The target is the catalytic subunit of molybdopterin synthase from Pseudomonadota, an enzyme of molybdenum cofactor biosynthesis.

Target sequence: MNQTRIRVGEASFSVAEAHQWLSENDADGAIVTFTGKVRNHNAGDSVATLTLEHYPSMTEKVLASIADEARGRWELQRIVIIHRVGSLVAGEQIVFVGVSSAHRNSAFAAAEYIMDILKTKAPFWKRETTPQGDRWLDAKESDQQAAERWSAPH

The site on the target spans the stretch from Glu53 to Val62, the segment from Thr120 to Trp125, and the region from Trp136 to Gln144. It combines helix, strand and loop, with aromatic side chains set among charged ones. The binder is a helical miniprotein of 92 residues.

Starting binder: SNYMTKEMIQQLLSAKDLLEKAQPILQWHKDYPDLNKVPKSLLAKYKSRTEALAGYVDAFEKKPTNALVDKMVLVTDQLRALVREFIKIVRQ

Predicted starting complex, target first:
């Protein structure tokens, strides 16, 4: 019995509500969650708006595919992936990944896998709007390295 | 030696990120051609620019040059513009 929830949108989300849904399955022994937030990079500087662009409809299918691949690797029950798009400011929640499983090790591994793959494979583009104009934020080498460790055989 | 500046490294990472994200876009339009509102000419241009960028990345990794950085900057700007146009069309 597989239950996967994917949500991509501008609206904020409730970590408590998402965690409650993950907790409804009595067969699960473990829940692992991750919440990503927009960091404050501009202490004392001019205001910059972070905007996340995404490819509508395709984004959800890519995230669902990542969840399906995680289920192929580990025994999982519930998976939730929530990703915000649009304009965000420092301190706002941006991404939530939650996994439930009968097995603690599977829940930890799957949550980490989903986050690592999502950061490189999901069609999100970050840009910062400043008085000088828009600037696209580059991918980090650490993000690509984290994703590549999951390319092991099988 | 093939010395890379911080600016060169950053542009290479940006190019690789765009190439990585191009794969699902290209695959999506290949898998669902009947749902695709984006004109075939724009998709062909996107694919052509992606292939050019891949070539510049490969050449740059073999021998980093400022000329290749300039080419990668130009093509990454073109790819970003095409993706924004695709998103605009798909939202309609």
């Amino acid at each position: 019995m597989n239950q996967t929830r994917i949500r991509v949108g501008e609206a904020s989300f409730s970590v408590a509500e998402a965690h409650q849904w993950l907790s409804e399955n009595d067969a699960d022994g473990a829940i692992v969650t991750f919440t990503g937030k927009v960091r404050n990079h501009n202490a004392g500087d001019s205001v910059a708006t972070l905007t996340l662009e995404h490819y509508p409809s395709m984004t959800e299918k890519v995230l669902a595919s990542i969840a399906d691949e995680a289920r192929g690797r580990w025994e999982l029950q519930r998976i939730v992936i929530i990703h915000r798009v649009g304009s965000l400011v420092a301190g706002e929640q941006i991404v939530f990944v939650g996994v439930s499983s009968a097995h603690r090790n599977s829940a930890f591994a799957a949550a980490e896998y989903i986050m690592d793959i999502l950061k490189t494979k999901a069609p999100f583009w970050k840009r910062e709007t400043t008085p000088q104009g828009d600037r696209w934020l580059d991918a980090k080498e650490s993000d690509q390295q984290a994703a590549e460790r999951w390319s092991a055989p099988h | 030696s093939n010395y890379m500046t911080k600016e060169m490294i950053q542009q290479l990472l940006s190019a690789k990120d765009l190439l990585e994200k191009a794969q699902p876009i290209l695959q999506w339009h290949k898998d669902y051609p009947d749902l695709n509102k984006v004109p075939k000419s724009l998709l062909a241009k996107y694919k052509s620019r992606t292939e050019a960028l891949a070539g510049y990345v490969d050449a740059f990794e073999k021998k980093p040059t400022n000329a290749l950085v300039d080419k990668m900057v130009l093509v990454t700007d073109q790819l970003r513009a095409l993706v924004r146009e695709f998103i605009k069309i798909v939202r309609q």

All structures here are computed, and each effect comes from comparing how a prediction model scores the interfaces, with nothing measured. The starting binder cannot be placed on the target with confidence.

The first design makes the replacements Gln10Lys + Lys21Met in binder helix 1, where neither original residue has contacts that can be assigned. Predicted affinity is lower than for the starting binder, and the pair is dropped. The placement remains uncertain, so the structure offers no explanation.

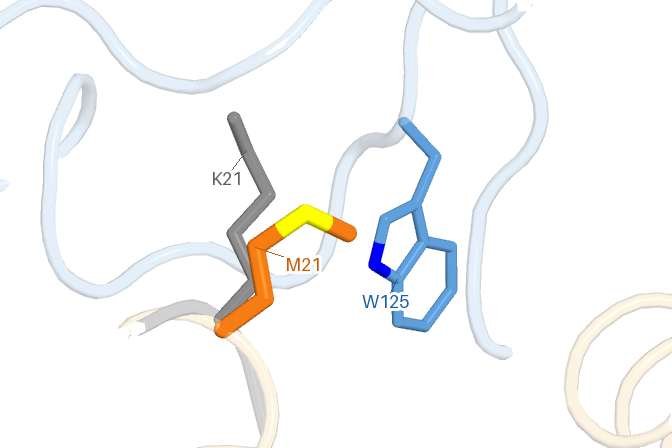
Lys21Met near target Trp125, with the old binder laid onto the new pose, the old side chain in gray, the new one in orange and the target residue in blue. Throughout, dashed lines are the polar contacts of just the one model drawn; a bond that most other predictions lack is treated as absent in the text.

Leu13Ile exchanges a helix 1 leucine, also without defined partners, for its β-branched isomer. Predicted affinity is essentially unchanged, and Leu13 stays. The model does place this variant, with Ile13 against target Ala139 and Glu141, but those contacts bring no evident advantage.

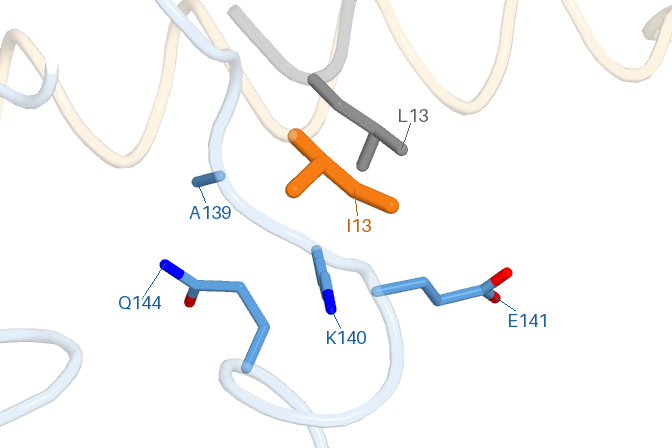
Leu13Ile beside target Ala139, Lys140, Glu141 and Gln144.

Lys21Met + Ile25Ala removes a charge and shortens a hydrophobic side chain in helix 1 of the unplaced starting binder. The calculation disfavors the combination, which is set aside. No reliable binding mode emerges. Both designs containing Lys21Met fare worse, but neither tests it alone.

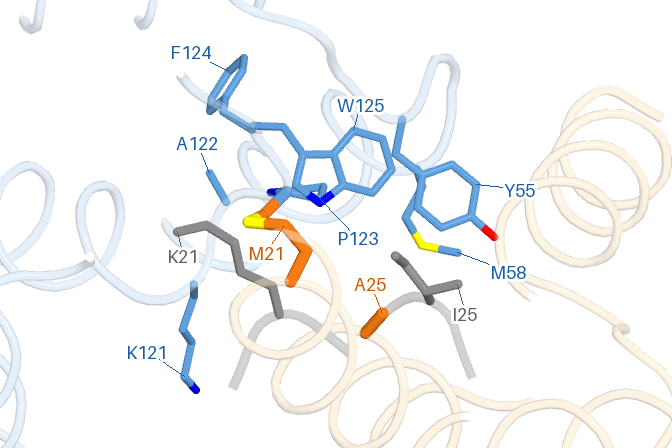
Lys21Met + Ile25Ala with target Tyr55, Met58 and Lys121 through Trp125.

Leu13His puts a polar ring in place of the same helix 1 leucine, whose contacts are still undefined. The design is level with the starting binder by the score and is not adopted. Its position on the target is unresolved, leaving little to infer about the histidine.

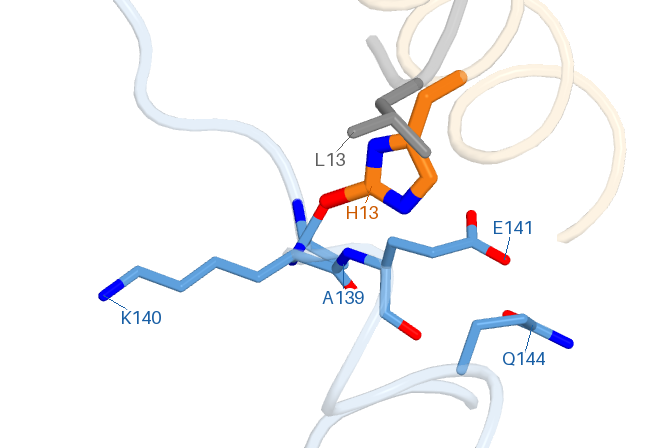
Leu13His with target Ala139, Lys140, Glu141 and Gln144.

Lys45Glu reverses a charge in binder helix 2, at a residue with no assignable partner. The calculation shows no real preference, and the starting binder remains the best design so far. The complex is again uncertain, though position 45 may simply lie too far from the target to matter.

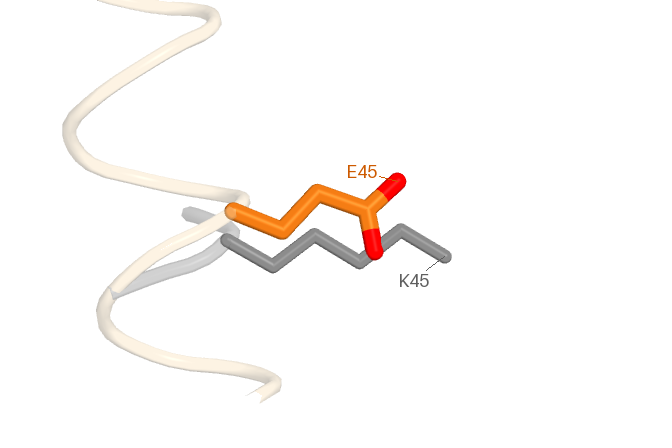
Lys45Glu, with no target residue near enough to be drawn.

Arg84Leu replaces a long, charged side chain in binder helix 3, likewise without established contacts, with a compact hydrophobic one. Predicted affinity is higher, and this becomes the best design so far. The binder now has a defined placement, with Leu84 against target Glu53 and Trp136. Leucine probably suits the indole ring and the aliphatic part of the glutamate, covering them without the cost of burying its own charge.

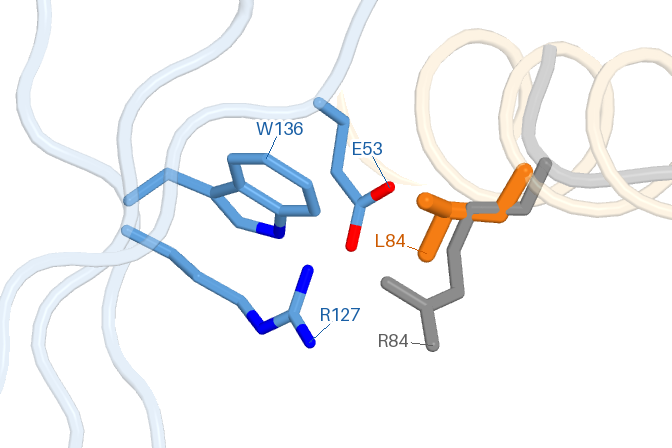
Arg84Leu among target Glu53, Arg127 and Trp136.

Gln10Lys + Trp28Ile alters two helix 1 residues of the Leu84 design. Gln10 hydrogen bonds to the backbone of target Ala139, while Trp28 lies against target Ser57, Met58 and Lys61. The pair is expected to reduce affinity and is not kept. The model can no longer place the binder reliably. Loss of the hydrogen bond, the broad aromatic surface or both could be responsible.

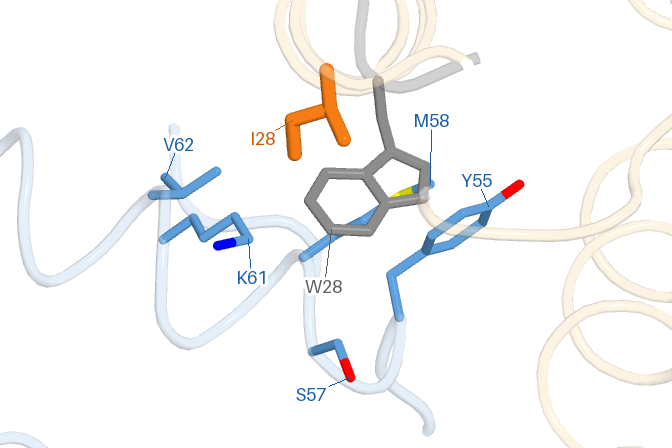
Trp28Ile facing target Tyr55, Ser57, Met58, Lys61 and Val62.

Pro24Gln replaces a proline within binder helix 1 that touches target Met58. The calculation strongly favors this design, and Gln24 is carried forward with Leu84. The glutamine keeps the Met58 contact and adds a hydrogen bond to the backbone of target Lys121, while binder Ile87 comes against target Tyr55. The gain plausibly reflects a longer reach across the interface, perhaps helped by restoring the backbone NH that proline denies a helix.

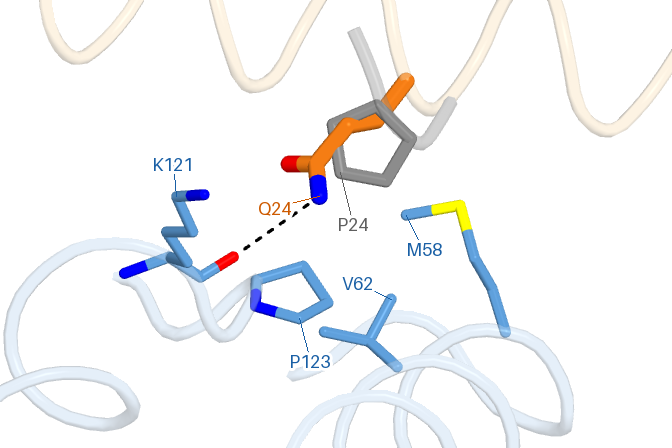
Pro24Gln with target Met58, Val62, Lys121 and Pro123.

Ser14Asn + Gln24Trp changes that glutamine, with its Met58 contact and backbone hydrogen bond, together with a helix 1 serine that hydrogen bonds to target Asp138. Predicted affinity is about the same, so the best design so far stands. Trp24 covers target Met58 and Val62 but lacks the bond to Lys121, and Asn14 bonds to both Asp138 and the backbone of target Ala139. Binder Lys21 and Trp28 gain contacts with target Phe124 and Tyr55, respectively, whereas binder Arg80 loses its salt bridge to Asp138 and Ile87 leaves Tyr55. These gains and losses may cancel.

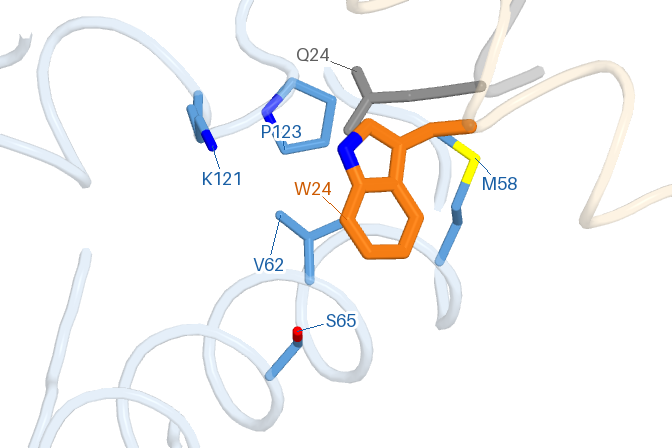
Gln24Trp with target Met58, Val62, Ser65, Lys121 and Pro123.

Gln24Thr puts a shorter, β-branched polar residue where glutamine spans target Met58 and the Lys121 backbone. Predicted affinity is much lower, and Gln24 is retained. Threonine still touches Met58 but makes no hydrogen bond to the target. Avoiding proline therefore seems insufficient. The position appears to need a side chain long enough to engage a second target residue, as glutamine and tryptophan both do.

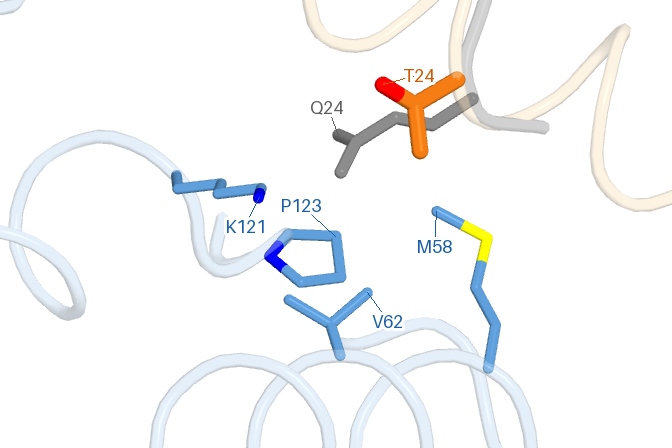
Gln24Thr beside target Met58, Val62, Lys121 and Pro123.

Ile9Arg + Ser14Asn changes a helix 1 isoleucine that only grazes target Glu141, along with the serine bonded to target Asp138. The design is superior by the score, and both replacements are kept. Arg9 has no persistent partner, while Asn14 again bonds to Asp138 and the target Ala139 backbone. As in the earlier Asn14 design, binder Lys21 meets target Phe124, binder Trp28 meets target Tyr55, and the salt bridge from binder Arg80 disappears. The added hydrogen bond is a plausible cause, although a contribution from Arg9 cannot be excluded.

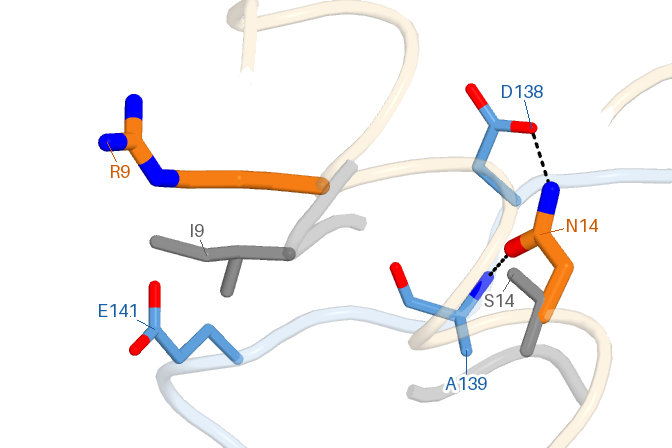
Ile9Arg + Ser14Asn near target Asp138, Ala139 and Glu141.

Leu84Ala trims the helix 3 side chain resting on target Glu53 and Trp136 to a methyl group. This is expected to reduce affinity greatly, so leucine stays. Ala84 makes no lasting contact with the target. Binder Lys21, Gln24 and Ile87 also lose their respective contacts with target Phe124, Met58 and His54, and a new salt bridge from binder Glu20 to target Lys121 does not compensate. With arginine and alanine both inferior, hydrophobic bulk here probably helps seat the whole interface.

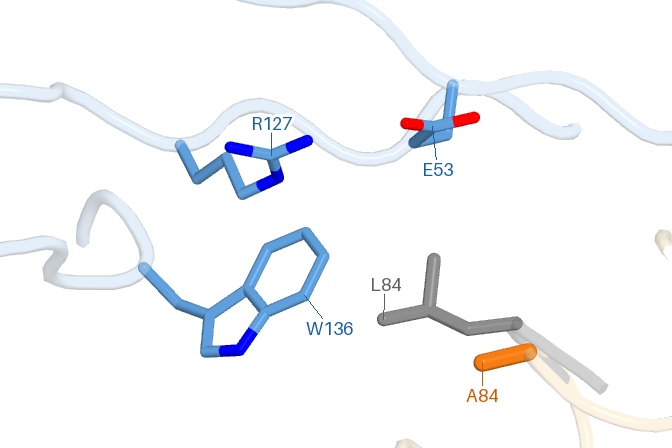
Leu84Ala opposite target Glu53, Arg127 and Trp136.

Ile25Val + Phe86Met alters two binder residues that contact target Tyr55, from helices 1 and 3; Ile25 also touches target Met58 and Trp125. The pair is expected to enhance affinity and joins the best design so far. Both new residues keep the partners of the old ones, while binder Gln24, Val83 and Ile87 gain contacts with target Pro123, Tyr55 and Trp125, respectively. Somewhat smaller hydrophobic side chains may let both helices settle closer, but the effect cannot be assigned to either replacement.

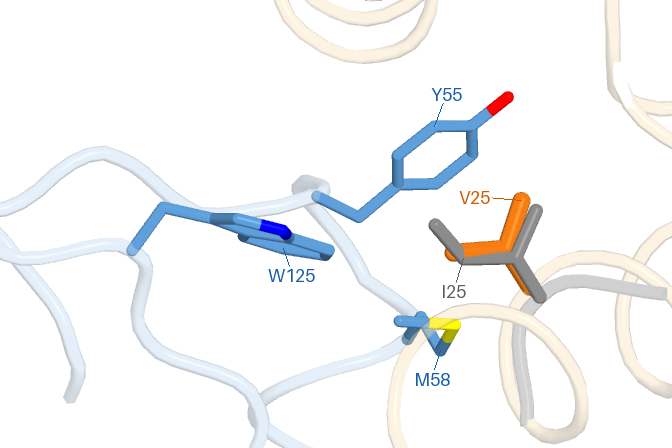
Ile25Val among target Tyr55, Met58 and Trp125.

His29Met replaces a helix 1 histidine that both lies against target Tyr55 and hydrogen bonds to it. The score hardly moves, and the replacement is not taken up. Met29 preserves the nonpolar contact without the hydrogen bond, and binder Val83 loses touch with Tyr55. The bond thus appears dispensable when the side chain still covers the tyrosine.

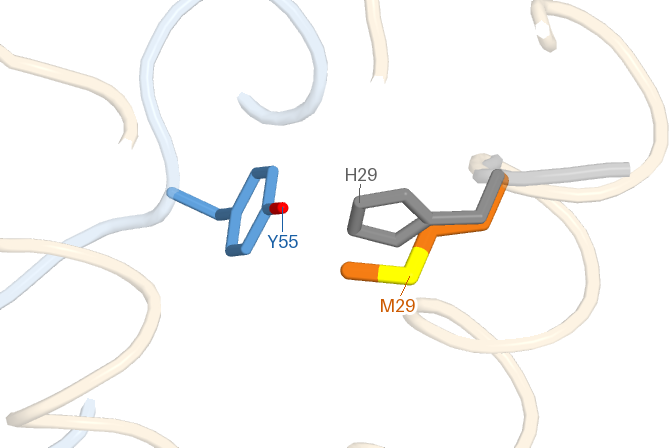
His29Met next to target Tyr55.

Tyr32Asn shortens a binder loop residue that runs alongside target Lys61 and hydrogen bonds to it. Predicted affinity is comparable to that of the best design so far, which keeps Tyr32. Asn32 finds no regular partner, and binder Leu13 parts from target Gln144. The interaction with Lys61 probably contributes little.

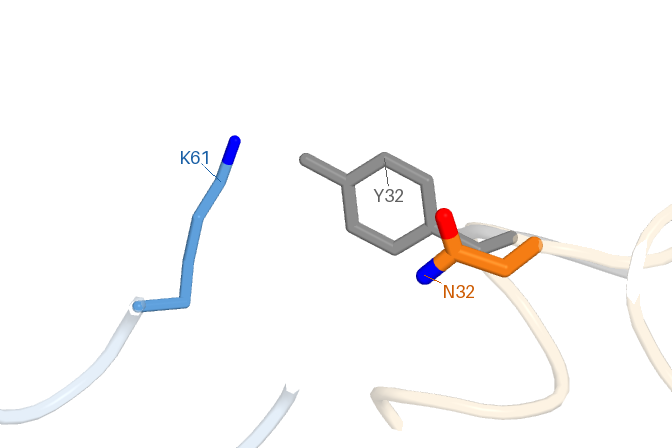
Tyr32Asn near target Lys61.

His29Ile + Met86Tyr changes two binder residues resting on target Tyr55, the histidine also through its hydrogen bond. The design is inferior by the score and is discarded. Ile29 and Tyr86 only brush Tyr55, and binder Val83 loses it, although binder Asn36 now touches and hydrogen bonds to it. Binder Leu13 again leaves target Gln144, and binder Tyr32 loses its hydrogen bond to target Lys61. A β-branched residue and a bulky ring may together fit poorly around Tyr55, but their separate effects are unknown.

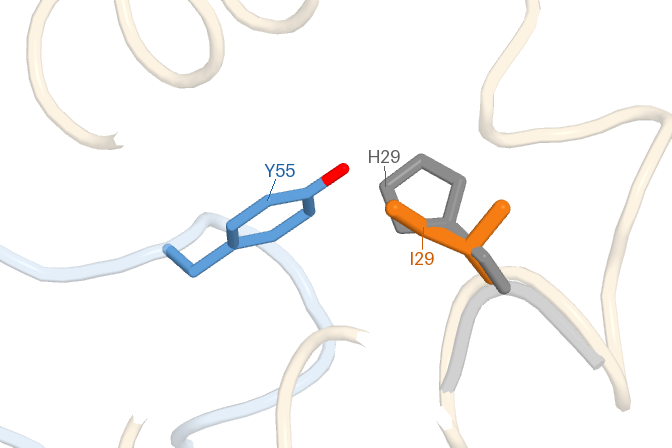
His29Ile beside target Tyr55.

The best design overall carries Ile9Arg + Ser14Asn + Pro24Gln + Ile25Val + Arg84Leu + Phe86Met. Its predicted affinity is far higher than that of the starting binder, and its interface is modelled with confidence.

Final binder: SNYMTKEMRQQLLNAKDLLEKAQQVLQWHKDYPDLNKVPKSLLAKYKSRTEALAGYVDAFEKKPTNALVDKMVLVTDQLRALVLEMIKIVRQ

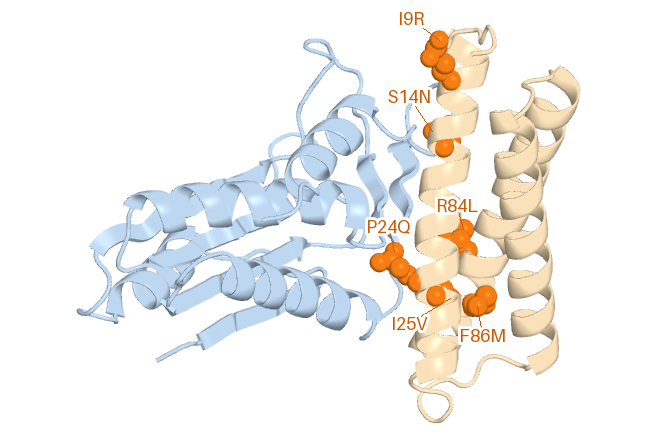
The whole final complex, with the target in pale blue, the binder in pale orange and the side chains that differ from the start as orange spheres.

The predictions favor a binder that uses helices 1 and 3 to cover target Tyr55, Met58, Trp125 and Trp136. The clearest preferences are for a medium-sized hydrophobic residue such as leucine at binder position 84, against target Glu53 and Trp136, and a long side chain at position 24, where glutamine reaches the target Lys121 backbone. Tryptophan at 24 is tolerated, at least alongside Asn14.

Around target Tyr55, the calculation favors moderate nonpolar bulk, with binder Val25 and Met86 preferred as a pair and accompanied by Trp28, His29, Val83, Ile87 and Val90. Polar contacts border this patch. Binder Gln10 and Asn14 hydrogen bond to the target loop at Asp138 and Ala139, binder Lys21 bonds to the target Phe124 backbone, and binder Arg91 forms a salt bridge with target Glu53. The replacements tried at binder positions 13, 32 and 45 make little difference, as does methionine at 29.

The predictions argue against arginine or alanine at binder position 84 and proline or threonine at 24. They also disfavor Gln10Lys + Lys21Met, Lys21Met + Ile25Ala, Gln10Lys + Trp28Ile and His29Ile + Met86Tyr, although that evidence applies only to the pairs.